# Side-chain swaps in a nanobody against a CheY-like protein

A leucine on a helix, flanked by serines and acidic residues, marks the site examined here on a CheY-like chemotaxis protein from Rhizobiaceae. The site spans two helices and nearby loops, and the binder is a 114-residue nanobody. All structures and binding changes are computed, and none has been measured in the laboratory.

Target sequence: MQEQNKTALVLDDEMLIALDVEAMLFDLGFARVTVVPSVSEALDYLSREKPDAAVIDFHVRGKNCEPVAGALRSLGVPTVIHSGTSFDPDYHGTFFADFPWLAKPSSREHLASSLSAAIDQSKLTTD

Starting nanobody: QVQLQESGGGLVQAGGSLRLSCAASGSISGFSAMGWYRQAPGKQREFVAISLRRPPSYAGSVKGRFTISRDNAKNTVYLQMNSLEPEDTAVYYCNVIQGGIDYWGQGTQVTVSA

Backbone model:
Amino acid sequence: MQEQNKTALVLDDEMLIALDVEAMLFDLGFARVTVVPSVSEALDYLSREKPDAAVIDFHVRGKNCEPVAGALRSLGVPTVIHSGTSFDPDYHGTFFADFPWLAKPSSREHLASSLSAAIDQSKLTTD
Amino acid sequence: QVQLQESGGGLVQAGGSLRLSCAASGSISGFSAMGWYRQAPGKQREFVAISLRRPPSYAGSVKGRFTISRDNAKNTVYLQMNSLEPEDTAVYYCNVIQGGIDYWGQGTQVTVSA
Repeated sequence: MQEQNKTALVLDDEMLIALDVEAMLFDLGFARVTVVPSVSEALDYLSREKPDAAVIDFHVRGKNCEPVAGALRSLGVPTVIHSGTSFDPDYHGTFFADFPWLAKPSSREHLASSLSAAIDQSKLTTD
Repeated sequence: QVQLQESGGGLVQAGGSLRLSCAASGSISGFSAMGWYRQAPGKQREFVAISLRRPPSYAGSVKGRFTISRDNAKNTVYLQMNSLEPEDTAVYYCNVIQGGIDYWGQGTQVTVSA
């Protein structure tokens, strides 16, 4: 069921990937999607806005997304990590163990499943 | 644009404390975020802490030991580092975000001896 005015944040510096994720989020019922290509622009957005969900590339322009993921967690925003590699705690660090991972390339079904997992996890952390 | 000046680094023994400061000057219209990163020899620069208009966020390795705060009137961000460990040894960099653009300081060395 589509909720009115649901918004999402997409962090990805690869425009075609970002637009593909944007289109899938619209198909899933989001009314607005903000796409930002850098950690700095994501943090600037989050200083003023709280999205209803986020899809965050792990590495953007040579930086990992930890500060963005941390800010989103502090805001209670369901968040999915979008990456070309599977989660590896030795490589990615244990901070990211609590986030659903969406492998690139992604399908609408996998995005929906990952968002559902992120919503469930945000309910557990906000209790 | 924006110039950042870090201070407060130095040599400290394990278990000790340091307080880093970063004062911003130049063309300031308001920072959406102020924060700290660090880089140990031979490693990539890593996130430490960031202050937004909401509660601050910390890297897992420093949570509970480090506290970030800011004084908006002085355009200054602080990092209180307690219970320091040798693995905290790094160059600490101040970072501010204005208009979606990063600004970086020159870094201040923190060395924690056993």

Residues are numbered sequentially along each chain, not by an antibody scheme. Every swap is in the nanobody, and each variant is made from and compared with the best design so far, called the reference.

## 1. Ile97→Val and Gly100→Lys

In CDR3, Ile97 packs against the target's Ser40 and Leu43, while Gly100 lies at the edge of contact with target Ser40, Glu41 and Asp44. The pair of swaps is predicted to weaken binding, and no reliable pose emerges. Valine may be too short to cover the leucine, or lysine may not fit despite the nearby acids.

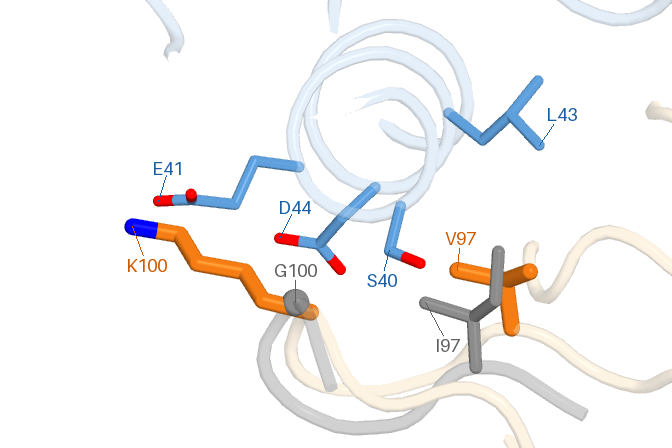
Ile97→Val and Gly100→Lys near target Ser40, Glu41, Leu43 and Asp44, with old side chains gray, new ones orange and target residues blue. Here and below, any dashes link polar atoms that lie close in one sampled model; a bond that most other predictions lack is treated as absent in the text.

## 2. Ile50→Tyr and Asp102→Gln

Ile50 in CDR2 rests on the target's Leu43, and Asp102 in CDR3 forms a salt bridge with target Lys63. Predicted affinity falls, and the nanobody's placement becomes uncertain. Glutamine gives up the charge pairing and tyrosine adds bulk beside the leucine, so either could be responsible.

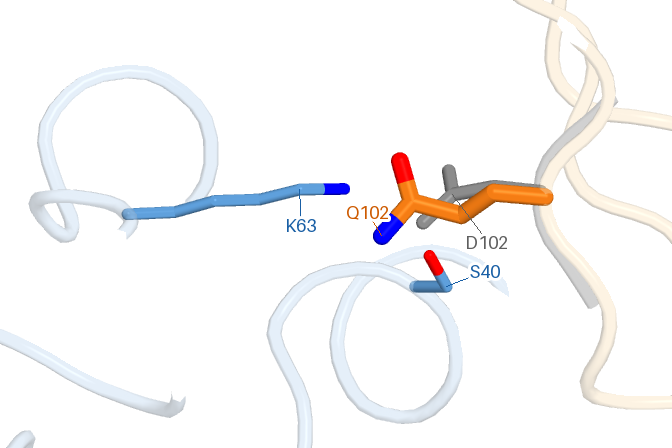
Asp102→Gln with target Ser40 and Lys63, overlaid on the reference pose.

## 3. Arg53→Thr and Ser57→Ala

Arg53 in CDR2 lies against the target's Ser47 and Arg48 and hydrogen-bonds to their backbone. Ser57, further along the loop, sits on target Gly70. The combination is computed to be favorable and becomes the reference.

Thr53 only grazes target Ser47, Ala57 stays on target Gly70, and the nanobody's Leu52 gains packing against target Leu46. The added nonpolar contact may outweigh the lost hydrogen bonding, though neither swap can be credited alone.

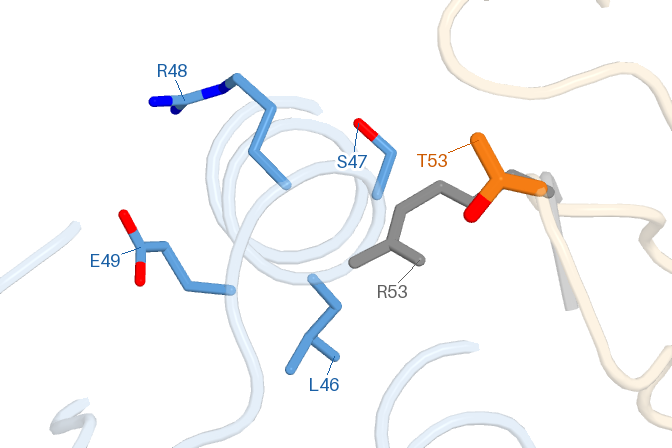
Arg53→Thr beside target Leu46, Ser47, Arg48 and Glu49.

## 4. Ile97→Leu

This swap moves the branch point of the side chain that packs on the target's Ser40 and Leu43. It is predicted to weaken binding sharply, leaving no dependable pose. Because the two residues match in size and are similarly hydrophobic, the position probably depends on the shape of isoleucine.

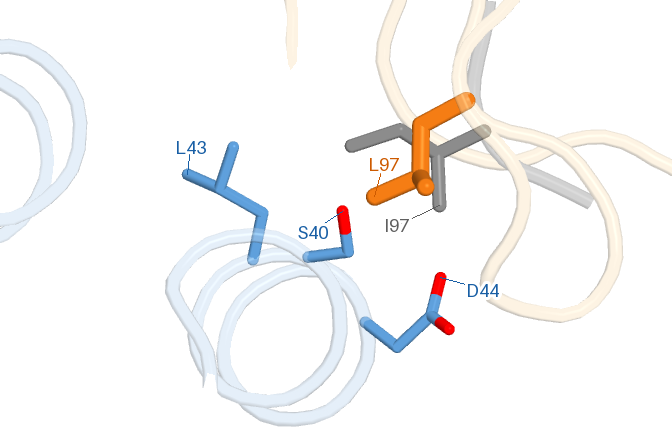
Ile97→Leu with target Ser40, Leu43 and Asp44.

## 5. Gly99→Phe

Gly99 in CDR3 makes only marginal contact with the target's Asp44. Predicted affinity is essentially unchanged, and the reference stands. Phenylalanine is just as loosely engaged with that aspartate, suggesting that the ring has room but little to pack against.

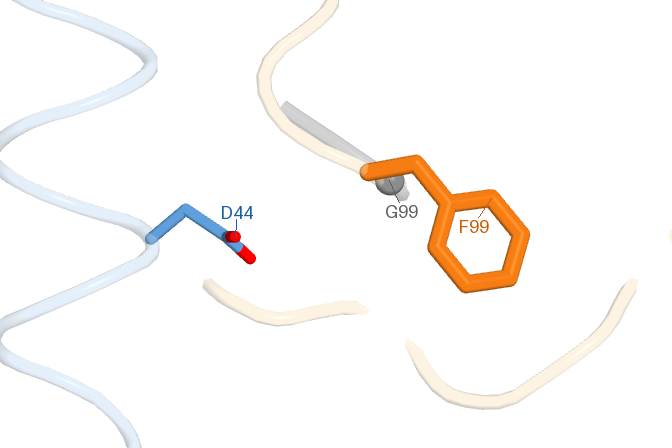
Gly99→Phe near target Asp44.

## 6. Leu52→Glu

Leu52 in CDR2 packs against the target's Leu46 and Ser47. The swap is computed to be strongly unfavorable, and the complex cannot be placed with confidence. A carboxylate here would likely shed water against a nonpolar surface without gaining a compensating partner.

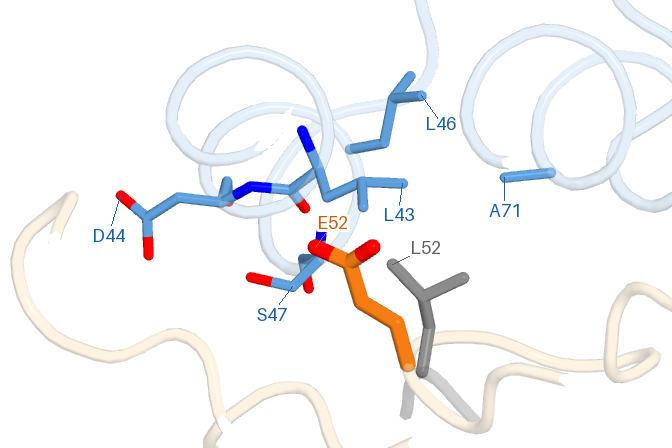
Leu52→Glu among target Leu43, Asp44, Leu46, Ser47 and Ala71, overlaid on the reference pose.

## 7. Ile28→Thr and Pro55→Ala

Ile28 in CDR1 has no persistent target contact, whereas Pro55 in CDR2 leans on the target's Ser74. Together the swaps are predicted to strengthen binding, and both are carried forward.

Thr28 remains out of steady contact, and Ala55 now packs on target Leu75. Removing the proline ring may let the loop settle a methyl group against that leucine, although an indirect contribution from Thr28 is not excluded.

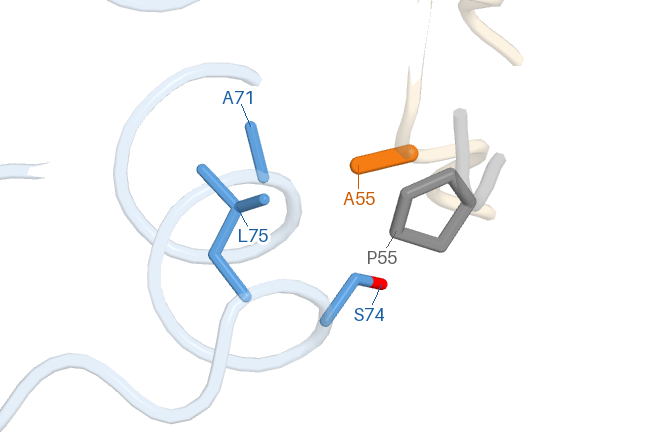
Pro55→Ala with target Ala71, Ser74 and Leu75.

## 8. Ile50→Arg and Asp102→His

In the current reference, Ile50 only brushes the target's Leu43 and Pro67, and Asp102 still pairs with target Lys63. Predicted affinity falls steeply, with no trustworthy pose. As in variant 2, a larger residue at 50 accompanies loss of the acid at 102, so crowding and the missing salt bridge remain inseparable explanations.

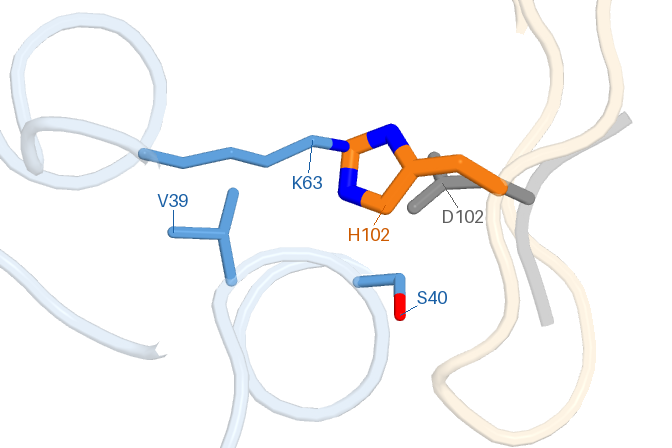
Asp102→His with target Val39, Ser40 and Lys63, overlaid on the reference pose.

## 9. Ala57→Tyr and Gly100→His

Ala57 sits on the target's Gly70, and the backbone of Gly100 now hydrogen-bonds to target Ser40. This variant is computed to be highly unfavorable and yields no settled pose. Both original residues are small and lie close to target helices, where rings could plausibly force the surfaces apart.

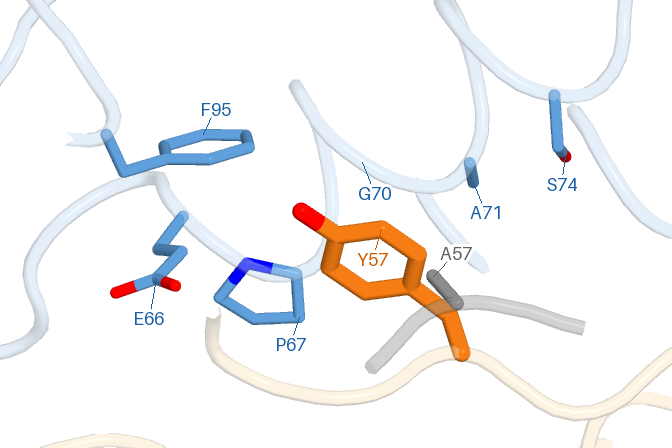
Ala57→Tyr with target Glu66, Pro67, Gly70, Ala71, Ser74 and Phe95.

## 10. Ser32→Tyr and Gly99→Tyr

Ser32 in CDR1 packs against and hydrogen-bonds to the target's Asp44, which Gly99 barely reaches. The swaps are predicted to weaken binding greatly, and the docking becomes unreliable. Since position 99 accepts phenylalanine, Tyr32 is the likelier cause: its hydroxyl probably reaches too far to replace serine's.

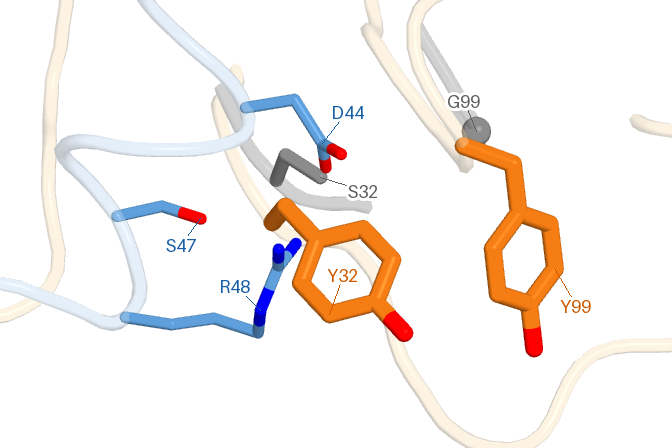
Ser32→Tyr and Gly99→Tyr near target Asp44, Ser47 and Arg48.

## 11. Ser32→Pro and Arg54→Tyr

Ser32 supplies the hydrogen bond to the target's Asp44, while Arg54 in CDR2 skims target Leu46, Glu49 and Lys50. Predicted affinity falls.

Pro32 makes only faint contact with target Asp44 and Ser47. Tyr54 packs on target Arg48 and Leu75, but the nanobody's Leu52 loses its packing on target Leu43. The new aromatic contacts apparently fail to repay these losses.

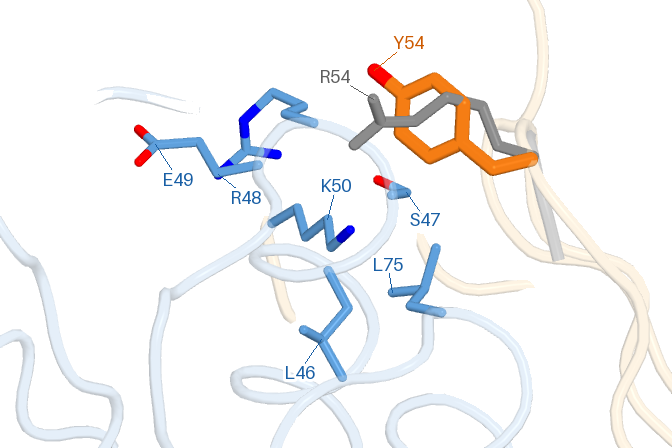
Arg54→Tyr with target Leu46, Ser47, Arg48, Glu49, Lys50 and Leu75.

## 12. Ala57→Ile and Gly100→His

A branched aliphatic residue replaces the alanine on the target's Gly70, and histidine again replaces the glycine bonded to target Ser40. The result is computed to be strongly unfavorable, with no credible pose. His100 is shared with variant 9 and could explain both losses, so isoleucine's own effect is unresolved.

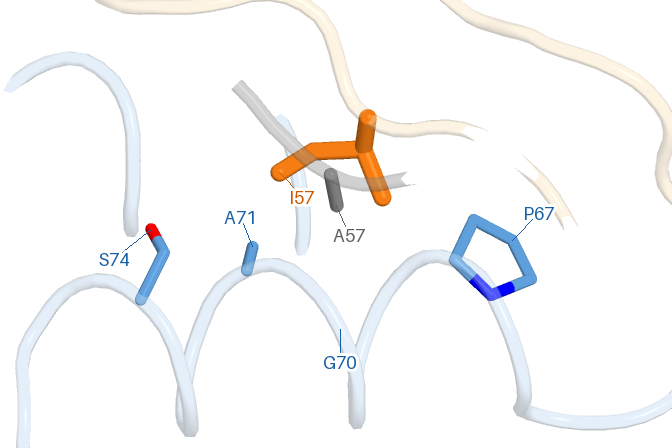
Ala57→Ile with target Pro67, Gly70, Ala71 and Ser74.

## 13. Ile101→Lys

Ile101 in CDR3 lightly touches the target's Ser40. The swap is computed to be neutral and is not kept. Lysine makes the same slight contact, and tolerance of a charge suggests that this side chain largely faces solvent.

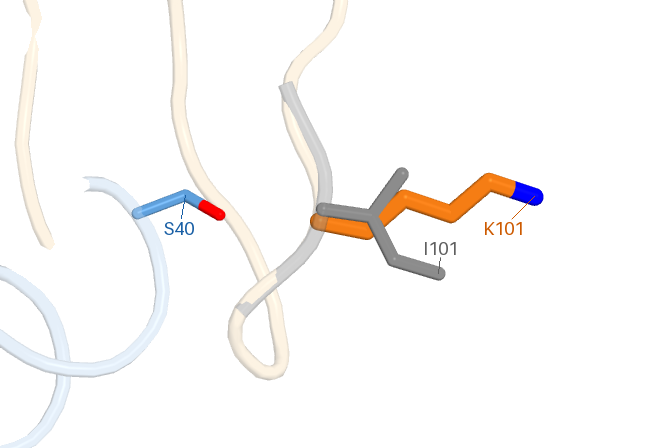
Ile101→Lys near target Ser40.

## 14. Ala57→Lys and Gly100→Glu

Charged residues replace the alanine over the target's Gly70 and the glycine beside target Ser40. Predicted affinity falls by a wide margin, and no pose is well supported. Glu100 could be repelled by target Glu41 and Asp44. However, losses also accompany lysine and histidine there, so limited space at 100, at 57 or at both is the simpler inference.

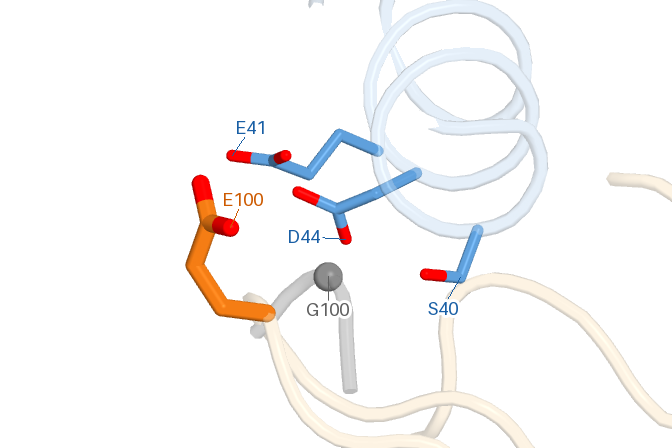
Gly100→Glu with target Ser40, Glu41 and Asp44, overlaid on the reference pose.

## 15. Pro56→Thr

Pro56 in CDR2 hydrogen-bonds through its backbone to the target's Ser74. The swap is predicted to strengthen binding substantially, and this variant becomes the reference.

Thr56 keeps the backbone bond, and neighboring Ala55 gains packing on target Ala71. Releasing proline's backbone constraint probably lets the loop fit the helix more closely.

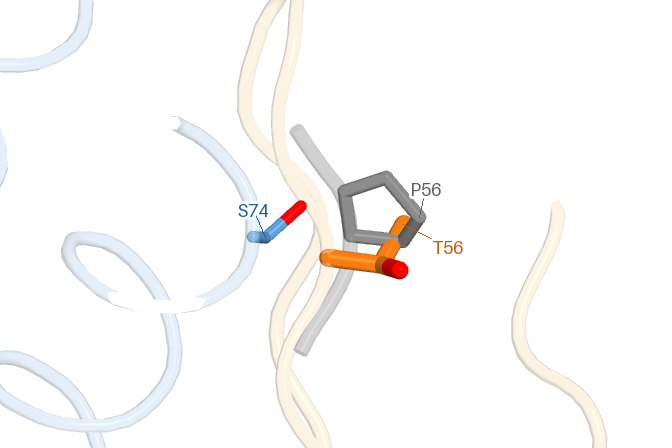
Pro56→Thr beside target Ser74.

## 16. Thr53→Arg

This swap restores the starting residue where threonine grazes the target's Ser47. Predicted affinity holds steady, so Thr53 stays. Arginine also only grazes the serine and does not recover its earlier hydrogen bonding, implying that this side chain matters little in the present loop.

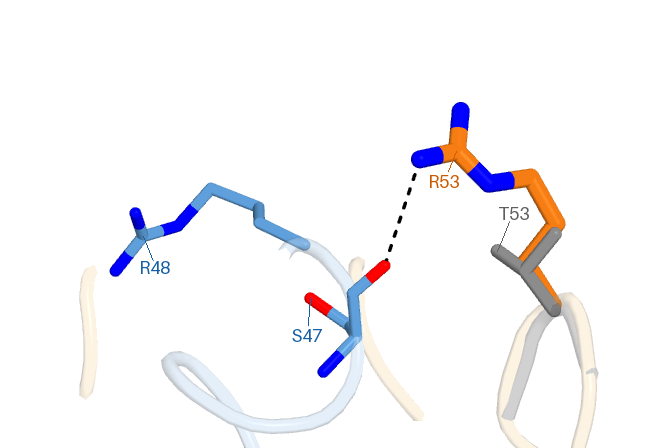
Thr53→Arg near target Ser47 and Arg48.

## 17. Arg54→Leu and Gly99→Ser

Arg54 now has glancing contacts with the target's Glu49, Lys50, Ser74 and Leu75, and Gly99 with target Asp44. The pair is predicted to leave binding about the same and is not adopted. Leu54 skims target residues 46 to 49 and Leu75, while Ser99 barely meets target Asp44. Both positions appear peripheral.

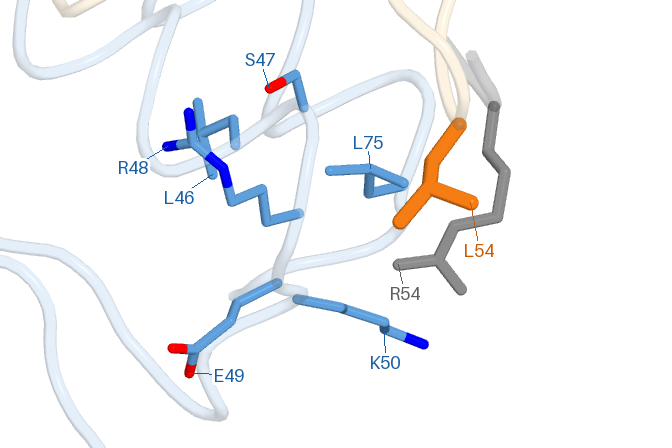
Arg54→Leu with target Leu46, Ser47, Arg48, Glu49, Lys50 and Leu75.

## 18. Ile97→Lys and Asp102→Leu

Ile97 still packs on the target's Ser40 and Leu43, but Asp102 now has only slight contact with target Ser40 and Lys63. The variant is computed to be very unfavorable and lacks a dependable pose. Given the sensitivity seen in variant 4, Lys97 could account for this, though Leu102 may contribute.

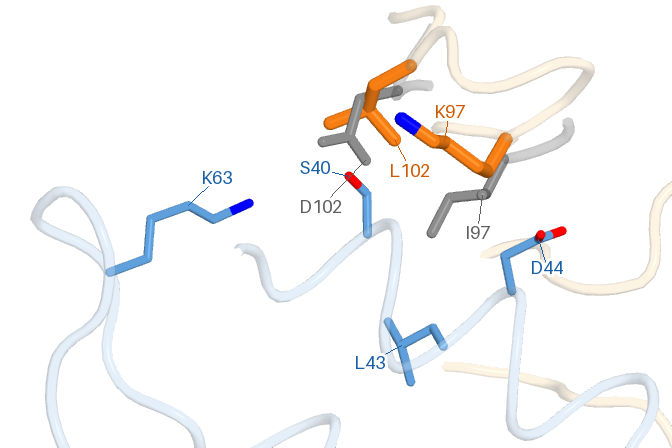
Ile97→Lys and Asp102→Leu with target Ser40, Leu43, Asp44 and Lys63, overlaid on the reference pose.

## The resulting design

Variant 15 is the best overall, carrying Ile28→Thr, Arg53→Thr, Pro55→Ala, Pro56→Thr and Ser57→Ala. Its interface is modelled with confidence, and its predicted affinity is far above that of the starting nanobody.

Final nanobody: QVQLQESGGGLVQAGGSLRLSCAASGSTSGFSAMGWYRQAPGKQREFVAISLTRATAYAGSVKGRFTISRDNAKNTVYLQMNSLEPEDTAVYYCNVIQGGIDYWGQGTQVTVSA

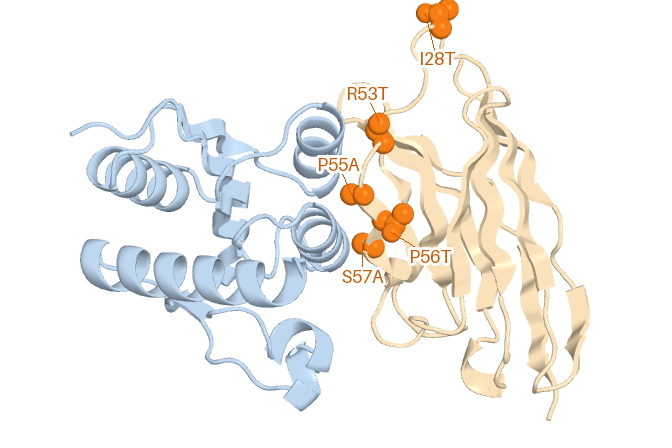
The whole final complex, with the target pale blue, the nanobody pale orange and side chains that differ from the start as orange spheres.

## What the predictions favor

The predictions favor aliphatic packing around the target's Leu43. Nanobody Leu52 covers target Leu43, Leu46, Ser47 and Ala71, and Ile97 covers target Ser40 and Leu43. A negative charge at 52 is strongly disfavored, as is even leucine at 97.

Along the target's other helix, they favor small CDR2 residues in place of the starting prolines and serine: Ala55 against target Ala71 and Leu75, Thr56 with its backbone bonded to target Ser74, and Ala57 over target Gly70. In the framework, Phe47 packs on target Glu66 and Pro67, and the Gly60 backbone bonds to target Glu66, though neither position is varied here.

The modelled polar contacts also use small residues, with Ser32 bonded to target Asp44 and the Gly100 backbone to target Ser40. Bulk at 32, 57 or 100 is best avoided, and Ile50 and Asp102 are best retained, although that evidence comes only from paired swaps. Positions 53, 54, 99 and 101 accept quite different side chains with little predicted change in binding.